Scientist: The target is a DUF982 domain-containing protein from Rhizobium, possibly just one domain of it, and the binder is a nanobody, numbered sequentially.

Target: MSAIGWLVVLVERNQAVYIIASAEDALDLLFSDWPVNSGLPFILAMEACGGAATGAVTEEEAQFAFLAAAMDARVPFDFPK

Starting nanobody: QVQLVETGGGLVQAGGSLRLSCAASGNISDANALGWYRQAPGKQRELVAAIVKDDRALYADSVQGRFTISRDNAKNAVYLQMNSLTPEDTAVYFCNARFVFSLIELDWADYWGQGTQVTVSS

Predicted structure:
């Protein structure tokens, strides 16, 4: 399910491709299979994606934070064709 | 190969505006993400704004409503319009282009400019 304001992103981790269609999907990936577990971009992404899941933060803000964390951690992402 | 060159930085009074330009030597129309980052002295480089799929723009909370990222594919350029500047916006600003040729084969590249200094005085 794609949340309103969230652009679907394809993310590669450990030779698997994840479909990230919401802040909940992003939070699950950050929590389970991220190459780092510290640093400001990672922490902000965890907080923003968690906040979006509860409605405290917009999906757009959470998506920005997630993409910033992916850039920082050198995690490649693409978009569906 | 893509080379990026930023221009438009300088000294400006608080409340003022600047427009940054990023000229690319190679074609950026197929970039997966085009972005502006900044790095203040003693701080990590942070993403400020990005254009992603379908020209959708995303902004850091700290600049939302004040900054606008845009691009001109005919001029092969990316811009950052910065309004209502404060001293906290003082940083070196970098242009970035990210290409993903194959996600599964991990065939992707980041290209960075050299940066342009923006200084906002109070």
């Amino acid at each position: 399910m794609s949340a309103i304001g969230w652009l679907v992103v394809l993310v590669e981790r450990n030779q698997a491709v994840y479909i990230i269609a919401s802040a909940e999907d992003a939070l699950d990936l950050l929590f389970s299979d991220w190459p780092v577990n510290s640093g400001l971009p990672f922490i902000l992404a965890m907080e923003a994606c968690g906040g979006a899941a509860t409605g405290a933060v917009t999906e757009e803000e959470a998506q920005f934070a997630f993409l910033a964390a992916a850039m920082d951690a050198r995690v490649p992402f693409d978009f569906p064709k | 190969q893509v080379q990026l060159v930023e221009t438009g930085g300088g000294l400006v009074q608080a409340g003022g505006s600047l427009r940054l330009s990023c000229a690319a030597s190679g074609n950026i129309s197929d970039a997966n993400a085009l972005g502006w980052y900044r790095q203040a002295p003693g701080k990590q480089r942070e993403l400020v704004a990005a254009i992603v799929k379908d020209d959708r723009a995303l902004y850091a909370d700290s600049v939302q409503g004040r900054f606008t990222i845009s691009r001109d594919n005919a001029k092969n350029a990316v811009y950052l319009q910065m309004n209502s500047l404060t001293p906290e916006d003082t940083a070196v600003y970098f242009c970035n282009a990210r290409f993903v040729f194959s996600l599964i084969e991990l065939d992707w590249a980041d290209y960075w400019g050299q940066g342009t200094q923006v200084t906002v005085s109070s």

How does it sit?

Colleague: All structures and binding effects here are computed predictions, with no experimental measurement behind them. The nanobody's framework residues Y37, L47 and A60 cover a target helix at F64, A68 and M71. CDR2 rests against target L7 and F79, while CDR3 lies along the target loop from R74 to D78 and reaches strand residues L10, E12 and V17.

Scientist: What does R56T+R98V+W108E do to the nanobody?

Colleague: Predicted affinity falls sharply. In CDR2, R56 starts with a salt bridge to target E60 and a hydrogen bond to the G5 backbone. In CDR3, R98 touches target M71 and F77 and bonds to the V75 backbone, while W108 lies against R74 and P76. The variant has no reliable pose, and the blame cannot be divided among its mutations.

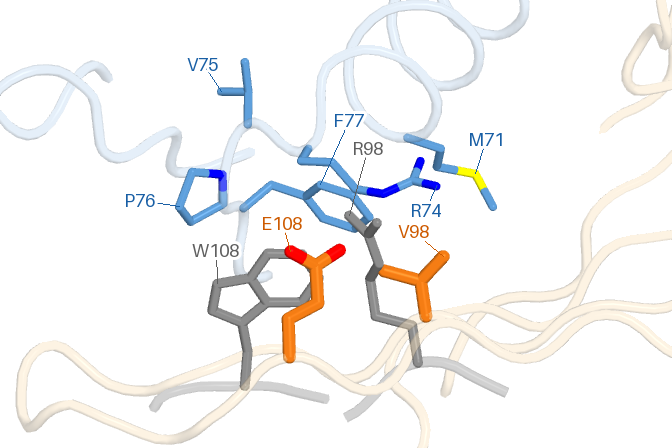
R98V and W108E near target M71 and R74 to F77, with old side chains gray, new ones orange and target residues blue. The close-ups each come from a single predicted structure, whose polar contacts are dashed; the text counts only contacts that most of the models share.

Scientist: And V100A+L103T, both in CDR3?

Colleague: It is predicted to bind more weakly. V100 touches target D78, and L103 nestles among target L10, E12, V17, P76 and F77. Smaller side chains probably fill that largely nonpolar patch less well, though the new pose is too uncertain to tell.

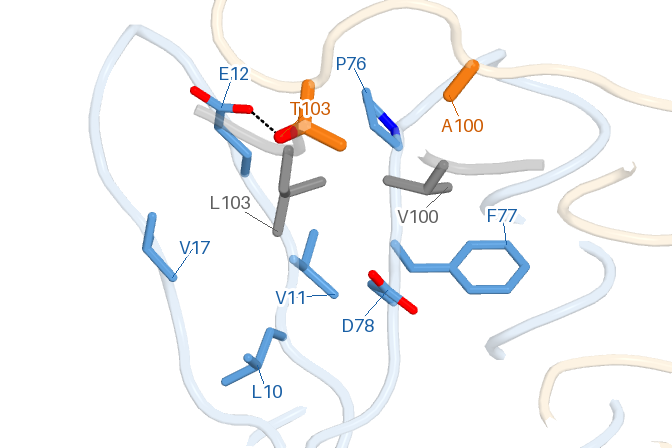
V100A and L103T with target L10, E12, V17 and P76 to D78.

Scientist: What about V52P in CDR2?

Colleague: That is a far poorer predicted binder, with no dependable pose. The valine leans on the ring of target F79. Proline is also nonpolar, but it restricts the backbone and lacks an amide hydrogen, so it may distort the start of CDR2.

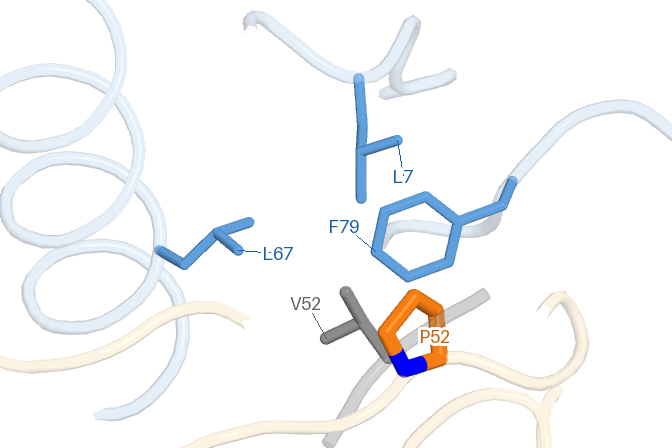
V52P beside target L7, L67 and F79.

Scientist: And V52Q at the same spot?

Colleague: It is predicted to diminish binding greatly, again leaving the pose unresolved. Glutamine puts a polar amide where valine meets target F79, and I infer that these greasy surroundings offer it poor hydrogen-bonding partners.

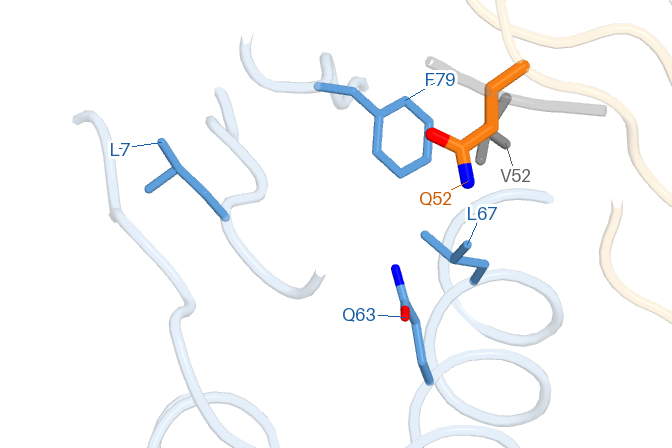
V52Q with target L7, Q63, L67 and F79.

Scientist: How does L58T+Y59F fare?

Colleague: It is predicted to bind much more weakly. These CDR2 residues only graze the target helix, L58 near E60, Q63, F64 and L67, and Y59 near F64. Such light contacts do not explain so large a loss, and no trustworthy pose emerges.

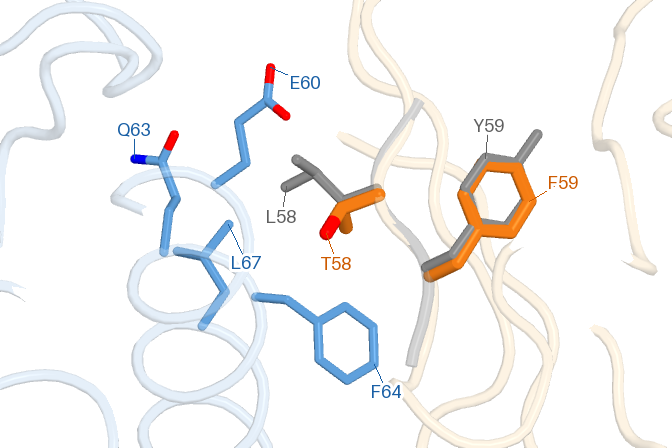
L58T and Y59F laid onto the earlier design's pose, near target E60, Q63, F64 and L67.

Scientist: What happens with N32L+K53V+L106D?

Colleague: Predicted affinity is about unchanged, so the starting design remains the running best. In CDR1, L32 trades a hydrogen bond to target D78 for packing against F77, D78 and F79. In CDR2, V53 loses the bond to the target P80 backbone but keeps F79 and adds L7. In CDR3, D106 puts a negative charge near target E12, which leucine simply touched. Added packing may offset the lost bonds and the repulsion.

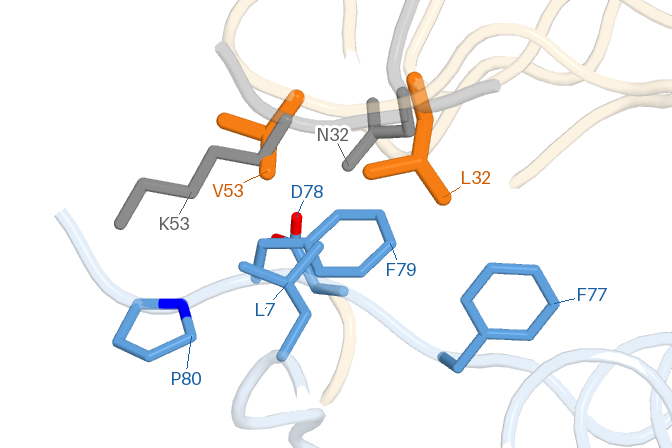
N32L and K53V against target L7 and F77 to P80.

Scientist: What about R98V by itself?

Colleague: It is predicted to boost binding, and becomes the running best. Valine keeps the contact with target F77 but gives up M71 and the V75 backbone bond. Nanobody N32 now touches F77 and bonds to its backbone, and nanobody A33 reaches M71, although V100 leaves target D78. A compact nonpolar residue seems to let CDR1 settle closer. The earlier triple variant's loss therefore probably involves R56T, W108E or both.

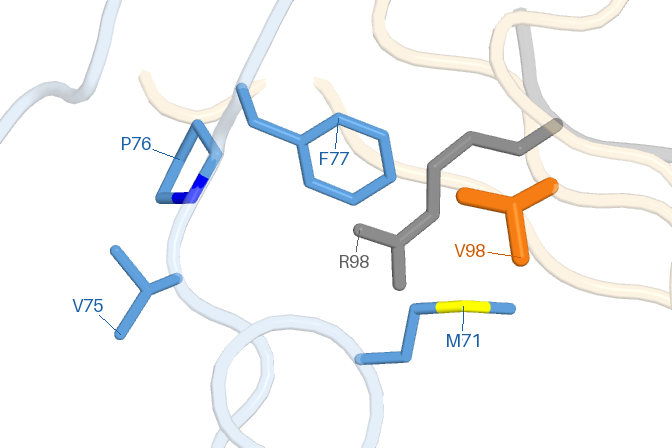
R98V with target M71, V75, P76 and F77.

Scientist: On that background, what does N32D+R56D+L103R do?

Colleague: Predicted affinity drops steeply, and no pose is convincing. In the running best, N32 bonds to target F77 and D78, R56 touches L7, and L103 lies against E12, P76, F77 and D78. The aspartates may be repelled by target D78 and E60, and arginine may suit the leucine's niche badly, but these effects cannot be separated.

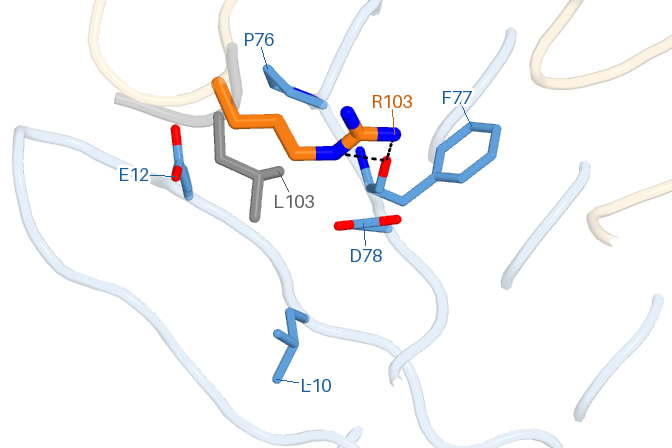
L103R among target L10, E12, P76, F77 and D78.

Scientist: And Y59Q?

Colleague: It is predicted to be harmless but no gain, and is not kept. Glutamine brushes target F64 just as tyrosine does, while nanobody L58 slips off target Q63. The aromatic ring apparently contributes little.

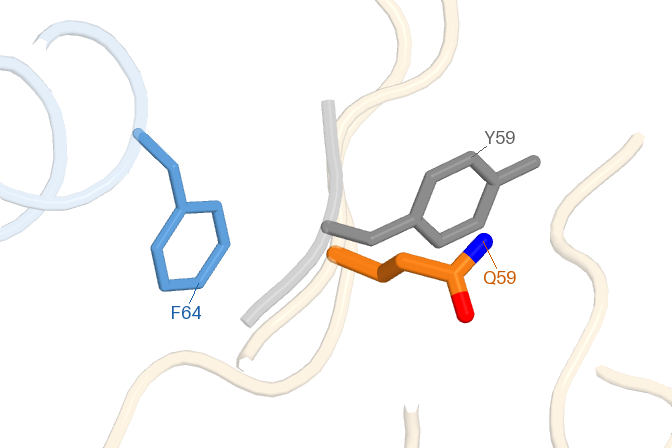
Y59Q next to target F64.

Scientist: What does V98G do?

Colleague: It is predicted to be very harmful. Glycine loses valine's contact with target F77 and makes no stable replacement. Nanobody N32 and A33 also stop packing against F77, although L47 gains target M71. Position 98 seems to need enough side chain to support that cluster, and glycine may also loosen CDR3.

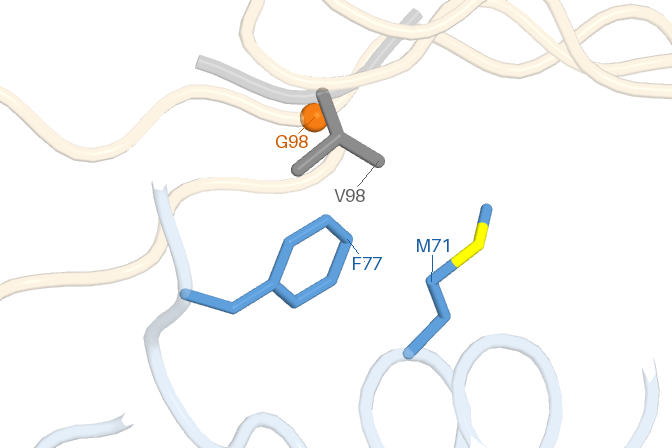
V98G near target M71 and F77.

Scientist: How about K53S?

Colleague: The variant is a much poorer predicted binder. In the running best, K53 forms a salt bridge with target D78, whereas serine just touches F79. Nanobody V100 regains D78, but N32 loses its hold on target F77 and A33 loses M71. That CDR1 shift may matter as much as the charge, since the variant containing K53V holds level without lysine.

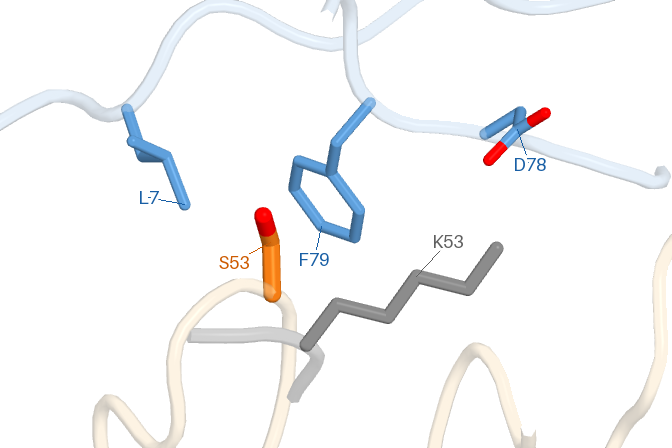
K53S with target L7, D78 and F79.

Scientist: And V52I+L106H?

Colleague: This pair is predicted to bind more tightly, and joins R98V in the running best. Isoleucine keeps valine's contacts with target L7 and F79 and extends to L67, plausibly filling the hydrophobic patch better. H106 exchanges leucine's contact with target P76 for a hydrogen bond to E12. Some packing is lost at nanobody N32, A33 and L58. Either mutation could be responsible for the gain.

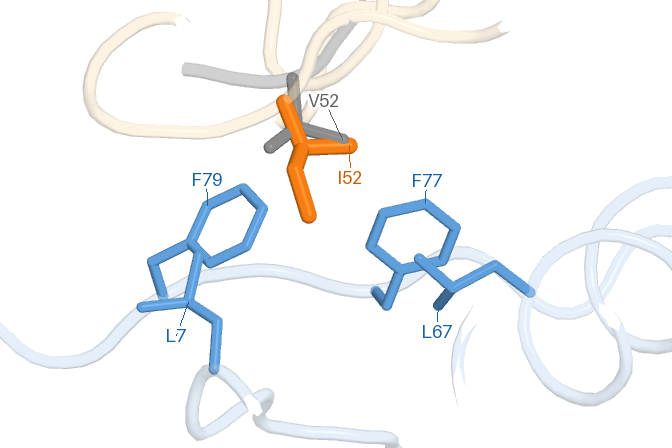
V52I among target L7, L67, F77 and F79.

Scientist: What about D54E in CDR2?

Colleague: Predicted affinity falls. Neither aspartate nor glutamate makes lasting contact with the target, so the interface offers no explanation.

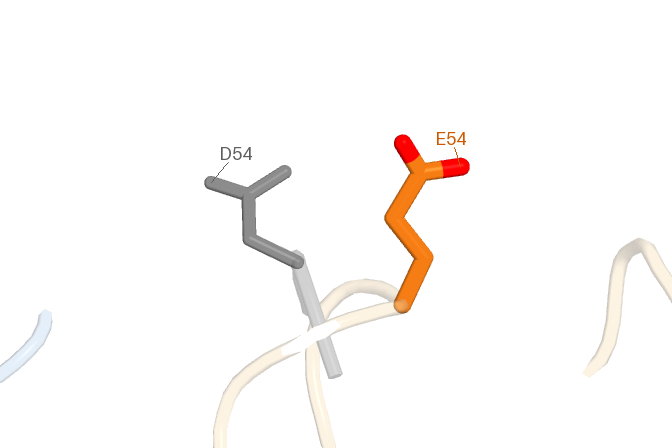
D54E, with no target residue close enough to draw.

Scientist: And E105D in CDR3?

Colleague: That is predicted to diminish binding. Neither side chain engages the target steadily. The shorter one might alter the loop's preferred shape, but that is a guess.

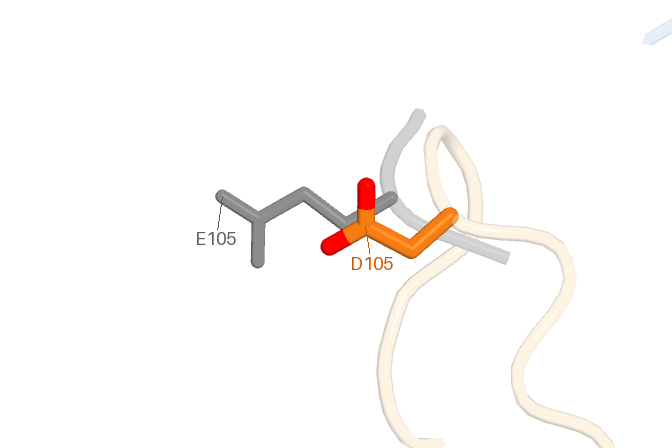
E105D, with no target residue near enough to appear.

Scientist: What comes of L58I+Y59V?

Colleague: Binding is predicted to be far weaker. L58 rests on target E60 and F64, but I58 sits farther along the helix, at L67 and M71. V59 loses tyrosine's faint touch on target F64, and nanobody I52 comes off L67. The binder appears to shift. Since Y59Q is tolerated, I suspect position 58, though valine at 59 is not tested alone.

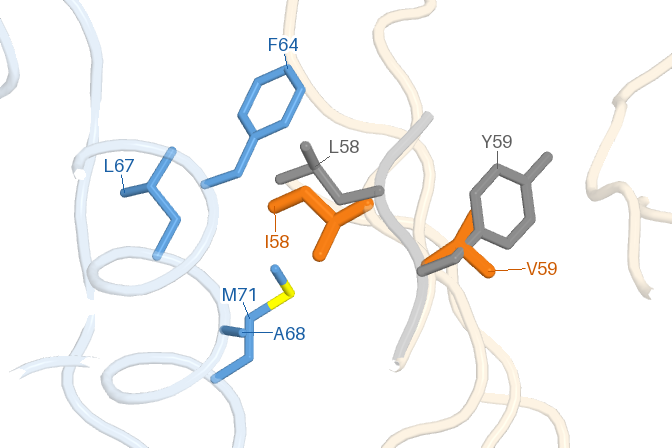
L58I and Y59V, with the old binder laid onto the new pose, near target F64, L67, A68 and M71.

Scientist: How does L103F+D110Y do?

Colleague: Predicted affinity falls a long way, with no credible pose. L103 fits among target L10, V11, E12, P76 and F77, where a phenyl ring may be too bulky. Tyrosine also removes the salt bridge from D110, in CDR3, to target R74. Either could account for the loss.

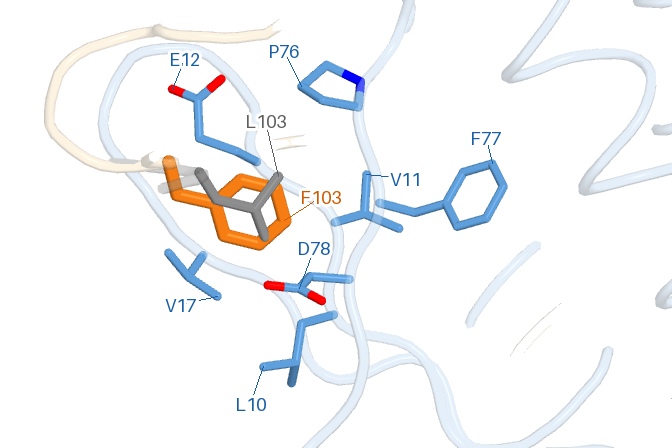
L103F with target L10 to E12, V17 and P76 to D78.

Scientist: And K53G+D54E+I104T?

Colleague: It is a better predicted binder and becomes the running best. Lysine here touches target F79 and bonds to the P80 backbone, while glycine only skims F79. E54 stays off the target. In CDR3, T104 trades isoleucine's packing on target V17 for light contact with V17 and E12. Nanobody N32 gains target F79, I52 gains F77 and L58 regains Q63, while L103 loses F77. Glycine may let CDR2 reseat in a way serine does not, but its effect is not isolated. D54E alone is predicted to be harmful, so it may be a passenger or depend on its partners.

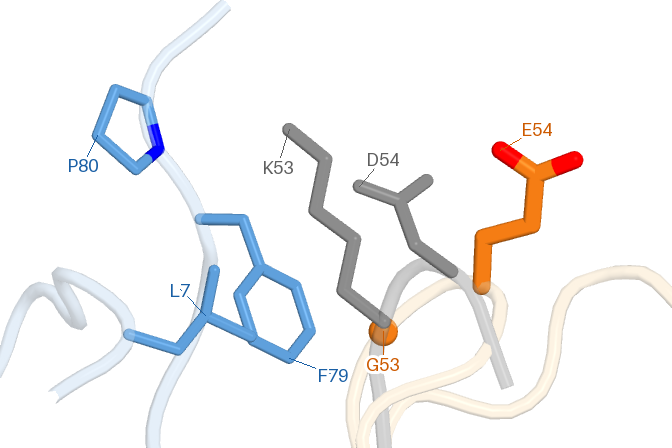
K53G and D54E near target L7, F79 and P80.

Scientist: Which design is best overall?

Colleague: That one, carrying V52I+K53G+D54E+R98V+I104T+L106H. It is predicted to bind far more tightly than the start, with a confidently modelled interface.

Final nanobody: QVQLVETGGGLVQAGGSLRLSCAASGNISDANALGWYRQAPGKQRELVAAIIGEDRALYADSVQGRFTISRDNAKNAVYLQMNSLTPEDTAVYFCNAVFVFSLTEHDWADYWGQGTQVTVSS

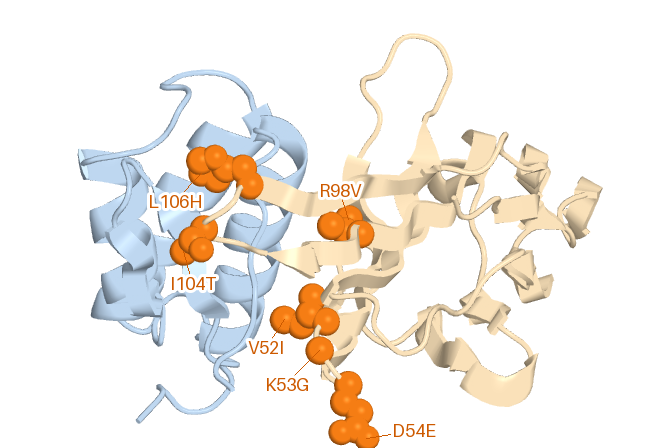
The final complex, with the target pale blue, the binder pale orange and side chains that differ from the start as orange spheres.

Scientist: So what does this target want from a binder?

Colleague: The predictions favor well-fitted nonpolar side chains across its hydrophobic face. Nanobody Y37, L47, L58 and A60 cover the target helix around F64, A68 and M71. Position 52 suits a branched aliphatic residue against target L7, L67, F77 and F79, and position 103 suits leucine between the target strand and P76. Valine does better than arginine or glycine at 98, although it makes no firm target contact in the final model.

Around that core, the favored design pairs nanobody N32 with target D78 and the F77 backbone, R56 with the G5 backbone, H106 with E12 and D110 with R74, and lays W108 against R74 and P76. Many of these are only changed in combination, so their individual worth is uncertain.

The predictions argue against proline or glutamine at 52, glycine at 98 and serine at 53, and less directly against replacing L58 or L103 or making 32, 56 or 108 acidic. Even conservative swaps away from the target, as at 54 and 105, can lower predicted affinity.